Substitutions in a nanobody directed at a bacterial nucleotidyltransferase family protein

Target, a bacterial nucleotidyltransferase family protein: MNPDFIKILEILTNHNVKFFVTGGVSAVIQGAPITTFDLDIVHERSEKNLYNLFDALREIGAFYRTRTDIKIFPELSALGGAGHHLLMTKFGPLNVLGSIGNRREFKDFDSETEPIQLEAYSIKVHTLRSLIQVKEEIGAEKDKAVLPILRRTLEESKK

Starting nanobody (numbered sequentially as shown, not by an antibody scheme): QWQLVESGGGLVQAGGSLRLSCTASGFTFSSYMFGWYRQTAGNEREWVAFIGNGGNAIYADSVKGRFTISRDNAKNTVYLQMNSLKPEDTAVYYCAAREDGADSSEGYWGQGTPVTVSS

This is the structural model for those sequences.
């Protein structure tokens, strides 16, 4: 896999960050035959977790990748909000999301994520059923091509 | 509708230079970030460099100081200047594009341009 999202997940886990993987990588983990090259995570927004996340993001050299010729590291206070942080890291693009869909946050996905073993790490992953539902609720034009692939993958999982 | 076309690959001796180009069509180029990846037979694609729509660039450690990514929004083209090439840089090089933003589940890829660095 490229970018090296396994390295990002390893560092987040070693810093005890609470998060779940969503987006294209979550679909690929669950067997979707799609190509993706950034990592999407939804993080828990407790103060303790924000400190852990902040430290992990510094270790991977994260900075905002849009509309600037200077590198700006995400501030602790900004990570506490519902916003989306579009970052570049030394391992590739990482999106850190305070919420997805209709302002649902980490705590709202307890029944819509599952632990998945990736190498030595247990990682919470957005279920394919819930990912499809979120994409359908948003209705983005870009998702039209991928939704049939995701639906087929879900049907083949027999759940 | 969307298309990415790489060019500029070829055979070069170690220590030499090449410039790869990636021309995009069917896009609003300025709202996209771009990357270069490379792949050897039997291996996963390795990230090489990214450039954001604001012009910030980042590089894999294996190429830092030798490669430079740049973009020319007027020509809808992304470049990878590769200097001080080593045999280990031999690969098929791919251009990738993604509209910047969250909730994107898939990007666009070119067909690749082969680069061979002889010792």
């Amino acid at each position: 896999m490229n970018p090296d999202f396994i390295k990002i997940l390893e560092i987040l886990t070693n810093h005890n960050v609470k998060f779940f993987v969503t987006g294209g990588v979550s679909a690929v983990i669950q067997g979707a035959p799609i190509t993706t090259f950034d990592l999407d995570i939804v993080h828990e927004r407790s103060e303790k977790n924000l400190y852990n996340l902040f430290d992990a993001l510094r270790e991977i050299g994260a900075f905002y990748r849009t509309r600037t010729d200077i590198k700006i590291f995400p501030e602790l206070s900004a990570l506490g909000g519902a916003g989306h942080h579009l970052l570049m890291t030394k391992f590739g693009p990482l999106n850190v999301l305070g919420s997805i869909g209709n302002r649902r946050e980490f705590k709202d996905f307890d029944s819509e994520t599952e632990p998945i073993q990736l190498e030595a790490y247990s990682i919470k992953v957005h279920t394919l059923r819930s990912l499809i539902q979120v994409k359908e609720e948003i209705g983005a034009e870009k998702d039209k091509a991928v939704l049939p692939i995701l639906r087929r993958t879900l049907e083949e999982s027999k759940k | 509708q969307w298309q990415l076309v790489e060019s500029g690959g070829g055979l070069v001796q170690a220590g030499g230079s090449l410039r790869l180009s990636c021309t995009a069509s069917g896009f609003t180029f300025s709202s996209y970030m771009f990357g270069w990846y490379r792949q050897t037979a039997g291996n996963e694609r390795e990230w090489v460099a990214f450039i954001g729509n604001g012009g910030n660039a980042i590089y894999a450690d294996s190429v830092k100081g030798r490669f430079t990514i740049s973009r020319d929004n007027a020509k809808n083209t992304v470049y990878l200047q590769m200097n001080s090439l080593k045999p280990e840089d031999t690969a098929v090089y791919y251009c990738a594009a993604r509209e910047d933003g969250a909730d994107s589940s898939e990007g666009y890829w070119g067909q690749g341009t082969p680069v061979t660095v002889s010792s």

Every effect reported here is judged from a predicted interface, so structures and outcomes alike are computed, not measured.

(1) As a variant of the starting nanobody, N53S+N56F is predicted to be a stronger binder. In the binder's CDR2, Asn56 rests against target Phe63 and Thr68, whereas Phe56 meets target Phe63, Ile70 and Lys71. Binder residue 53 only grazes target Arg65 and Thr66 in either form. An aromatic ring plausibly suits the largely nonpolar patch around target Phe63 better than a polar amide does, although neither substitution is tested alone. The mutant becomes the incumbent, the design on which further changes are made.

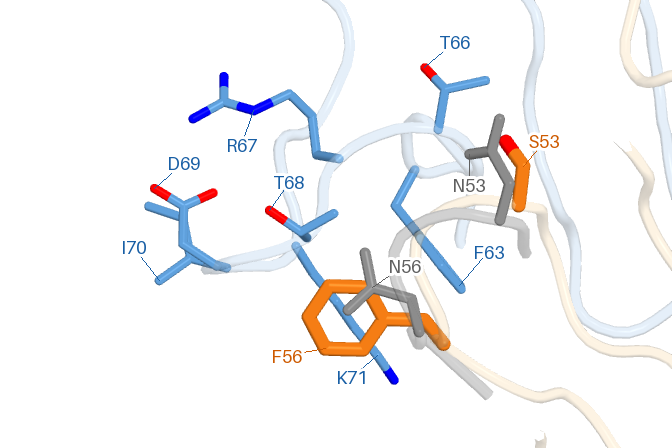
N53S+N56F near target Phe63, Thr66, Ile70 and Lys71, with old side chains gray, new ones orange and target residues blue. These views use one predicted model apiece and draw its polar contacts as dashes; some don't hold up in repeat predictions, and the text doesn't count them.

(2) For R98K, the predicted verdict is neutral. Arg98 in CDR3 lies against target Phe37 and forms a salt bridge with target Asp38. Lysine preserves both interactions, and Tyr37 in the binder's framework also comes into contact with target Phe37. Arginine and lysine each offer a nonpolar stem and a positive tip, so either appears adequate here. The incumbent keeps Arg98.

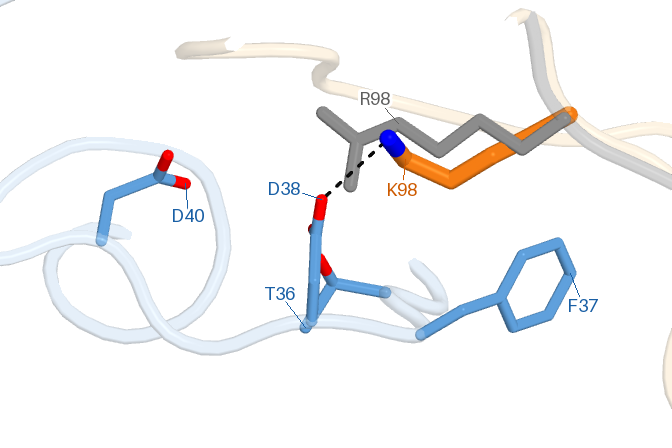
R98K beside target Phe37, Asp38 and Asp40.

(3) Against the target, S53D+G54N is modelled as a large regression from the incumbent and is discarded. Binder Gly54 makes a backbone-to-backbone hydrogen bond with target Arg65, while its neighbor Ser53 is peripheral. The mutant cannot be placed reliably, so its contacts are unknown. Glycine may permit a CDR2 turn that other residues strain, but the change at 53 could also be responsible.

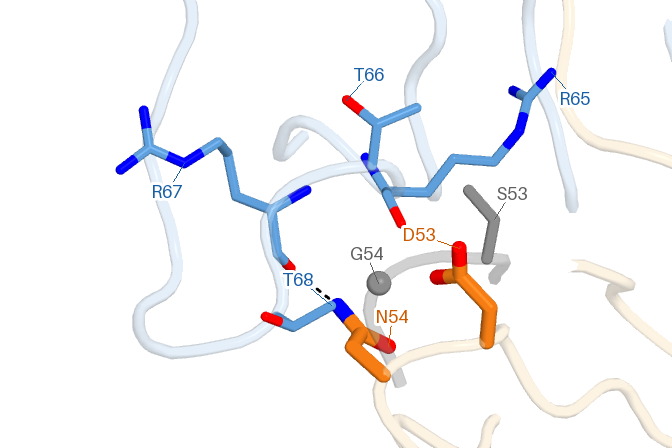
S53D+G54N alongside target Arg65, Thr66, Arg67 and Thr68.

(4) Here F56E+D100Q sharply lowers predicted binding. Binder Glu56 still meets target Phe63 and Lys71 but loses Ile70. In CDR3, Gln100 gives up the salt bridge that Asp100 makes with target Arg65 and lies against target Thr66 instead. Reduced nonpolar packing and the missing charge pair are both plausible causes, and new contacts from binder Tyr37, Trp47 and Arg98 do not compensate. The incumbent stands.

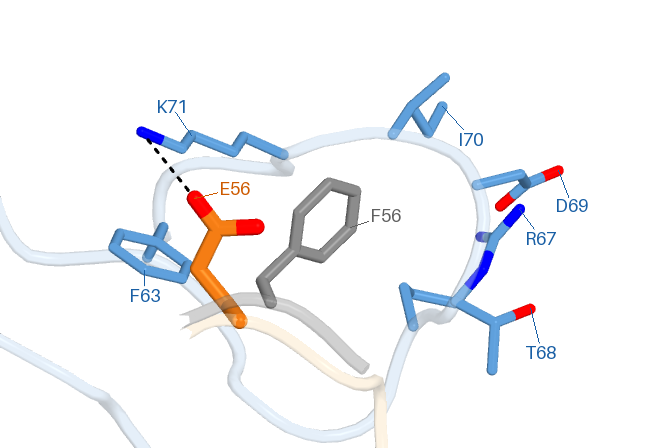
F56E with target Phe63, Ile70 and Lys71.

(5) The binder receives A96V, and the computed outcome for binding is no change. At the base of CDR3, alanine and valine both touch target Phe37, and the larger residue finds no new partner. The site seems to admit a small branched side chain without rewarding it, and Ala96 is retained.

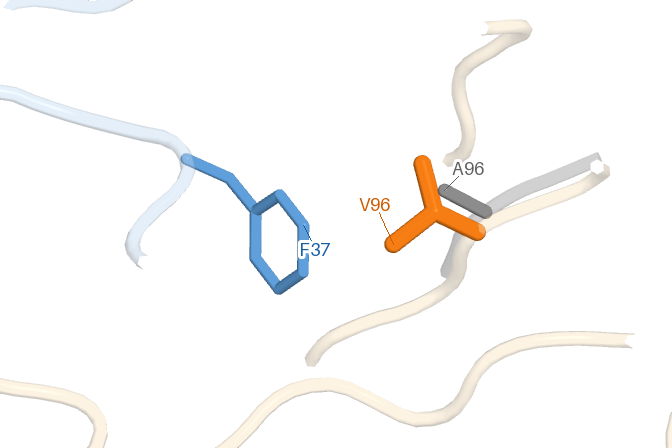
A96V next to target Phe37.

(6) As a variant of the incumbent, S53T is expected to be a weaker binder. Like serine, threonine at this CDR2 position only brushes target Arg65 and Thr66, and binder Ile58 even gains a contact with target Phe63. The contacts do not explain the decline. Ser53 stays.

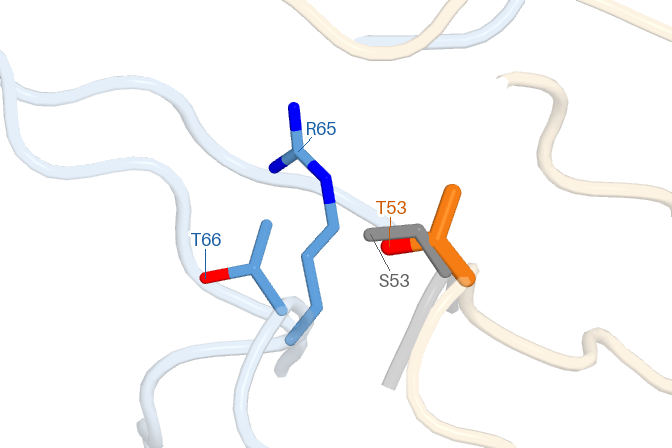
S53T near target Arg65 and Thr66.

(7) For G54H+A96Y, the computed verdict is a large loss. Rings replace two small binder residues: Gly54, which is hydrogen-bonded to the backbone of target Arg65, and Ala96, which sits against target Phe37. No dependable complex emerges. Crowding at either site could be the cause, since room for valine at 96 need not mean room for tyrosine. Neither substitution is kept.

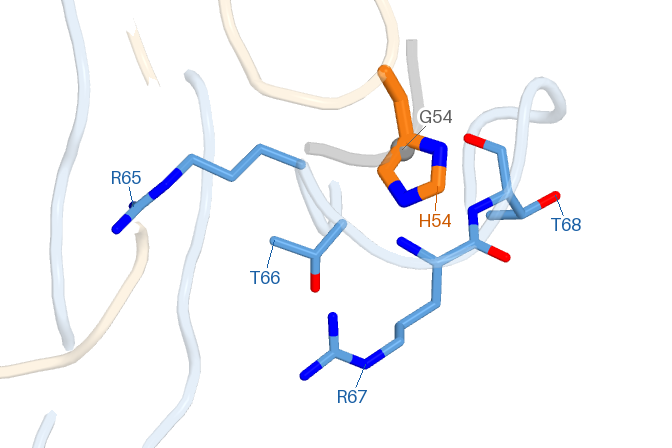
G54H beside target Arg65, Thr66, Arg67 and Thr68.

(8) D103P enters as a predicted regression from the incumbent. Asp103 in CDR3 forms a salt bridge with target Lys135 and backbone hydrogen bonds to target Asp40 and Lys142. Proline, lacking both the charge and a backbone amide hydrogen, keeps none of these, and binder Ala102 loses target His84 and Leu97. These losses probably outweigh any relief of repulsion from target Asp40. Asp103 remains.

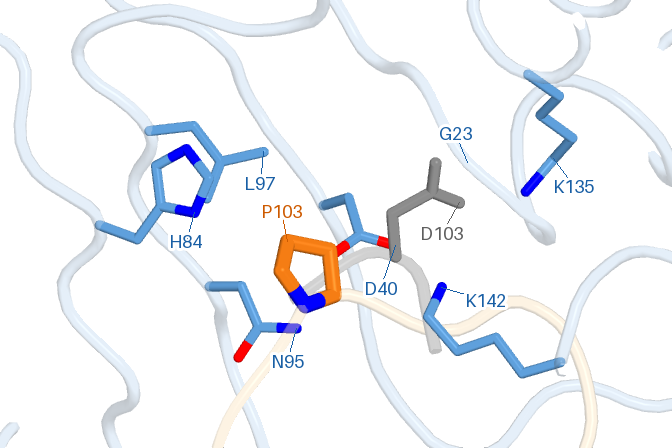
D103P among target Asp40, His84, Lys135 and Lys142.

(9) Here S53Y+R98L greatly lowers modelled binding, leaving the binder's position uncertain. Leucine cannot reproduce the salt bridge from binder Arg98 to target Asp38, which lysine preserves. Tyrosine also adds bulk at a CDR2 position where even threonine is unfavorable, so either substitution may contribute. The incumbent is unchanged.

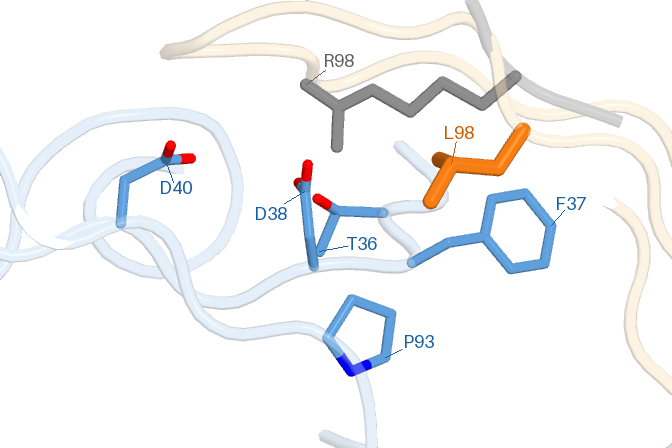
R98L near target Phe37, Asp38 and Pro93.

(10) The substitution E106A is made in CDR3, and the predicted outcome is no change. Glu106 only skims target Ile149, and alanine makes similarly faint contact with target Thr35 and Lys142. With no salt bridge or close packing to lose, the side chain appears to contribute little. Glu106 is carried forward.

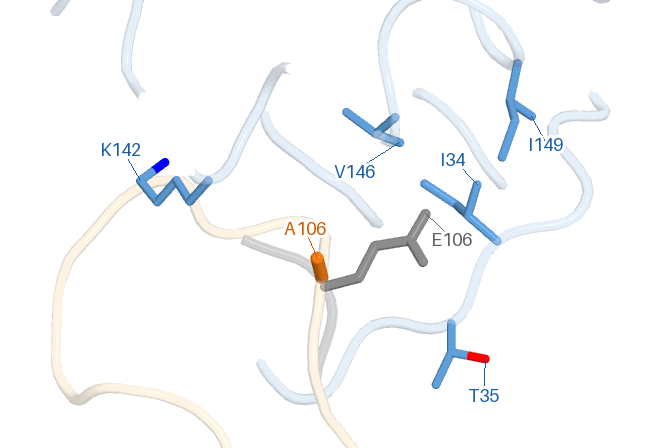
E106A with target Thr35, Lys142 and Ile149.

(11) As a variant of the incumbent, S105T+Y108I is predicted to bind about equally well. Ser105 in CDR3 contacts target Lys142, whereas Thr105 has no persistent partner on the target, nor does binder residue 108 in either form. Binder Ala102 loses target Leu97 while binder Tyr37 gains target Phe37. These shifts may be minor or may cancel, and the mutant is not adopted.

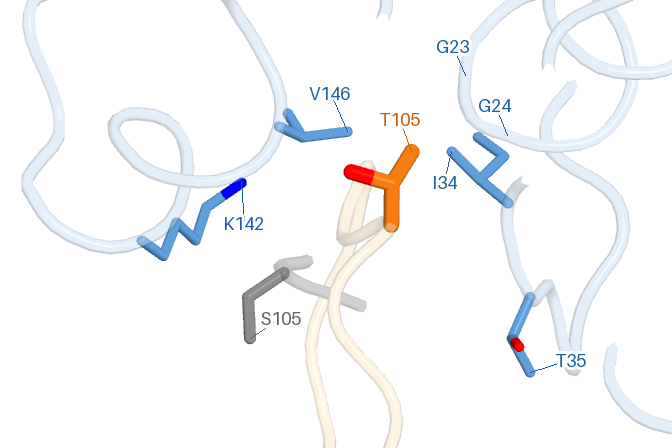
S105T near target Thr35, Lys142 and Val146.

(12) For I58D+A102W, the predicted verdict is a heavy loss. Ile58 in CDR2 sits against target Met88, Thr89 and Lys90, and Ala102 in CDR3 against target His84 and Leu97. The mutant finds no convincing placement. Burying a charge at 58 or forcing a large ring into an alanine's space could each account for this. Both substitutions are dropped.

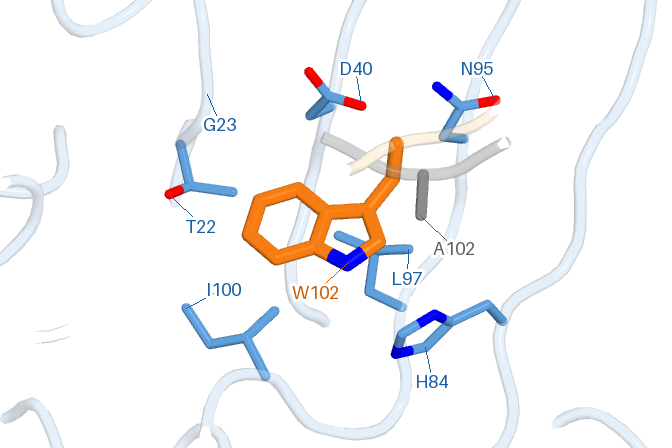
A102W beside target His84, Asn95 and Leu97.

(13) G52S enters as a computed improvement on the incumbent. Gly52 in CDR2 scarcely reaches target Arg65 and Met88, whereas serine rests against Arg65 and hydrogen-bonds to its backbone. Among other shifts, binder Phe50 trades target Met88 for Phe37, and binder Phe56 trades target Ile70 for Arg65. The hydroxyl probably helps anchor the loop while adding little bulk. This mutant becomes the incumbent.

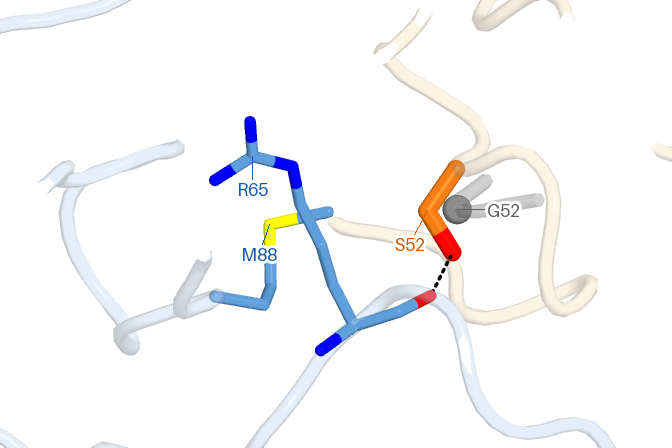
G52S with target Arg65 and Met88.

(14) Here S52W+A96M steeply lowers predicted binding, and no trustworthy arrangement is obtained. Tryptophan removes the serine hydroxyl beside target Arg65, and methionine lengthens the side chain facing target Phe37. Excess bulk at either site, or loss of the hydrogen bond, could be the cause. The binder keeps Ser52 and Ala96.

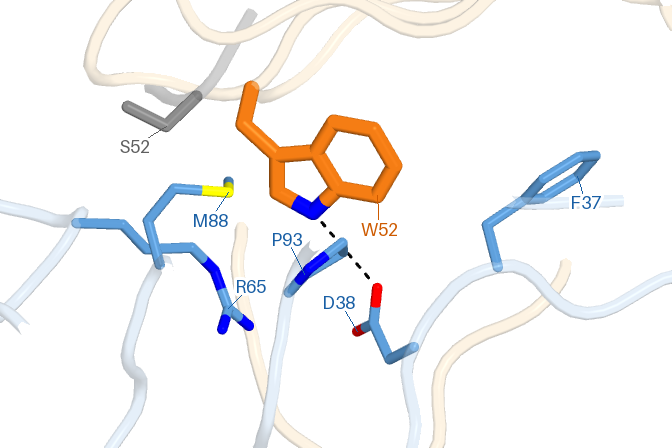
S52W among target Phe37, Arg65, Met88 and Pro93.

(15) The binder receives A102K, and the modelled outcome is a large decline. In the incumbent, Ala102 now nestles against target His84 and Asn95, whereas lysine leaves both and merely grazes target Lys142. Binder Asp103 also loses its backbone hydrogen bond to target Asp40, and binder Phe56 and Ile58 lose target Arg65 and Phe91, respectively. A long, charged side chain apparently dislodges this part of CDR3, with effects that reach CDR2. Ala102 is retained.

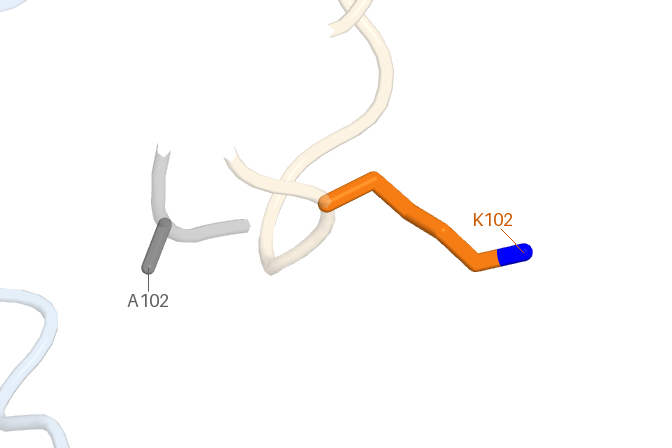
A102K, with the old binder laid onto the new pose.

(16) As a variant of the incumbent, S31K+G107V is predicted to be a stronger binder. Gly107 in CDR3 hardly reaches target Phe37, but valine packs against the ring, and binder Tyr37 joins it there. Residue 31 in CDR1 has no stable contact with the target before or after. Added nonpolar packing is the likelier explanation, although the substitutions are not separated. Both are kept.

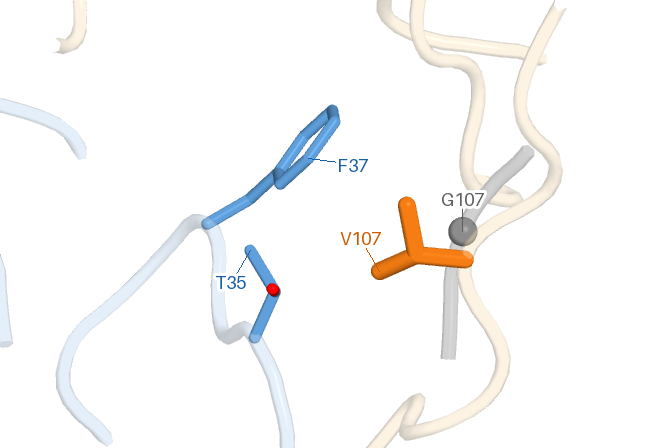
G107V beside target Thr35 and Phe37.

The best design, S31K+G52S+N53S+N56F+G107V, has a confidently modelled interface and is predicted to bind far better than the start.

Final nanobody: QWQLVESGGGLVQAGGSLRLSCTASGFTFSKYMFGWYRQTAGNEREWVAFISSGGFAIYADSVKGRFTISRDNAKNTVYLQMNSLKPEDTAVYYCAAREDGADSSEVYWGQGTPVTVSS

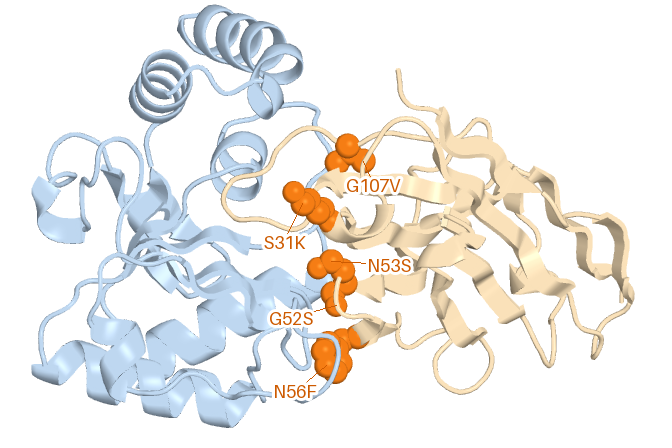
The final complex, with the target pale blue, the binder pale orange and side chains that differ from the start as orange spheres.

The predictions favor a nonpolar enclosure for target Phe37, built from binder Met33, Tyr37, Phe50, Val107 and a small residue at 96. In CDR2 they favor Ser52 and Gly54 bonding to the backbone of target Arg65, an aromatic residue at 56 against target Phe63, and a hydrophobic one at 58 against target Met88. In CDR3 they favor a small residue at 102 against target His84, together with complementary charges: arginine or lysine at 98 for target Asp38, Asp100 for target Arg65, and Asp103 for target Lys135. Single substitutions in the binder argue against threonine at 53, lysine at 102 and proline at 103. Paired ones suggest, less certainly, avoiding bulk at 52, 54, 96 and 102, acidic residues at 56 and 58, and loss of charge at 98 or 100.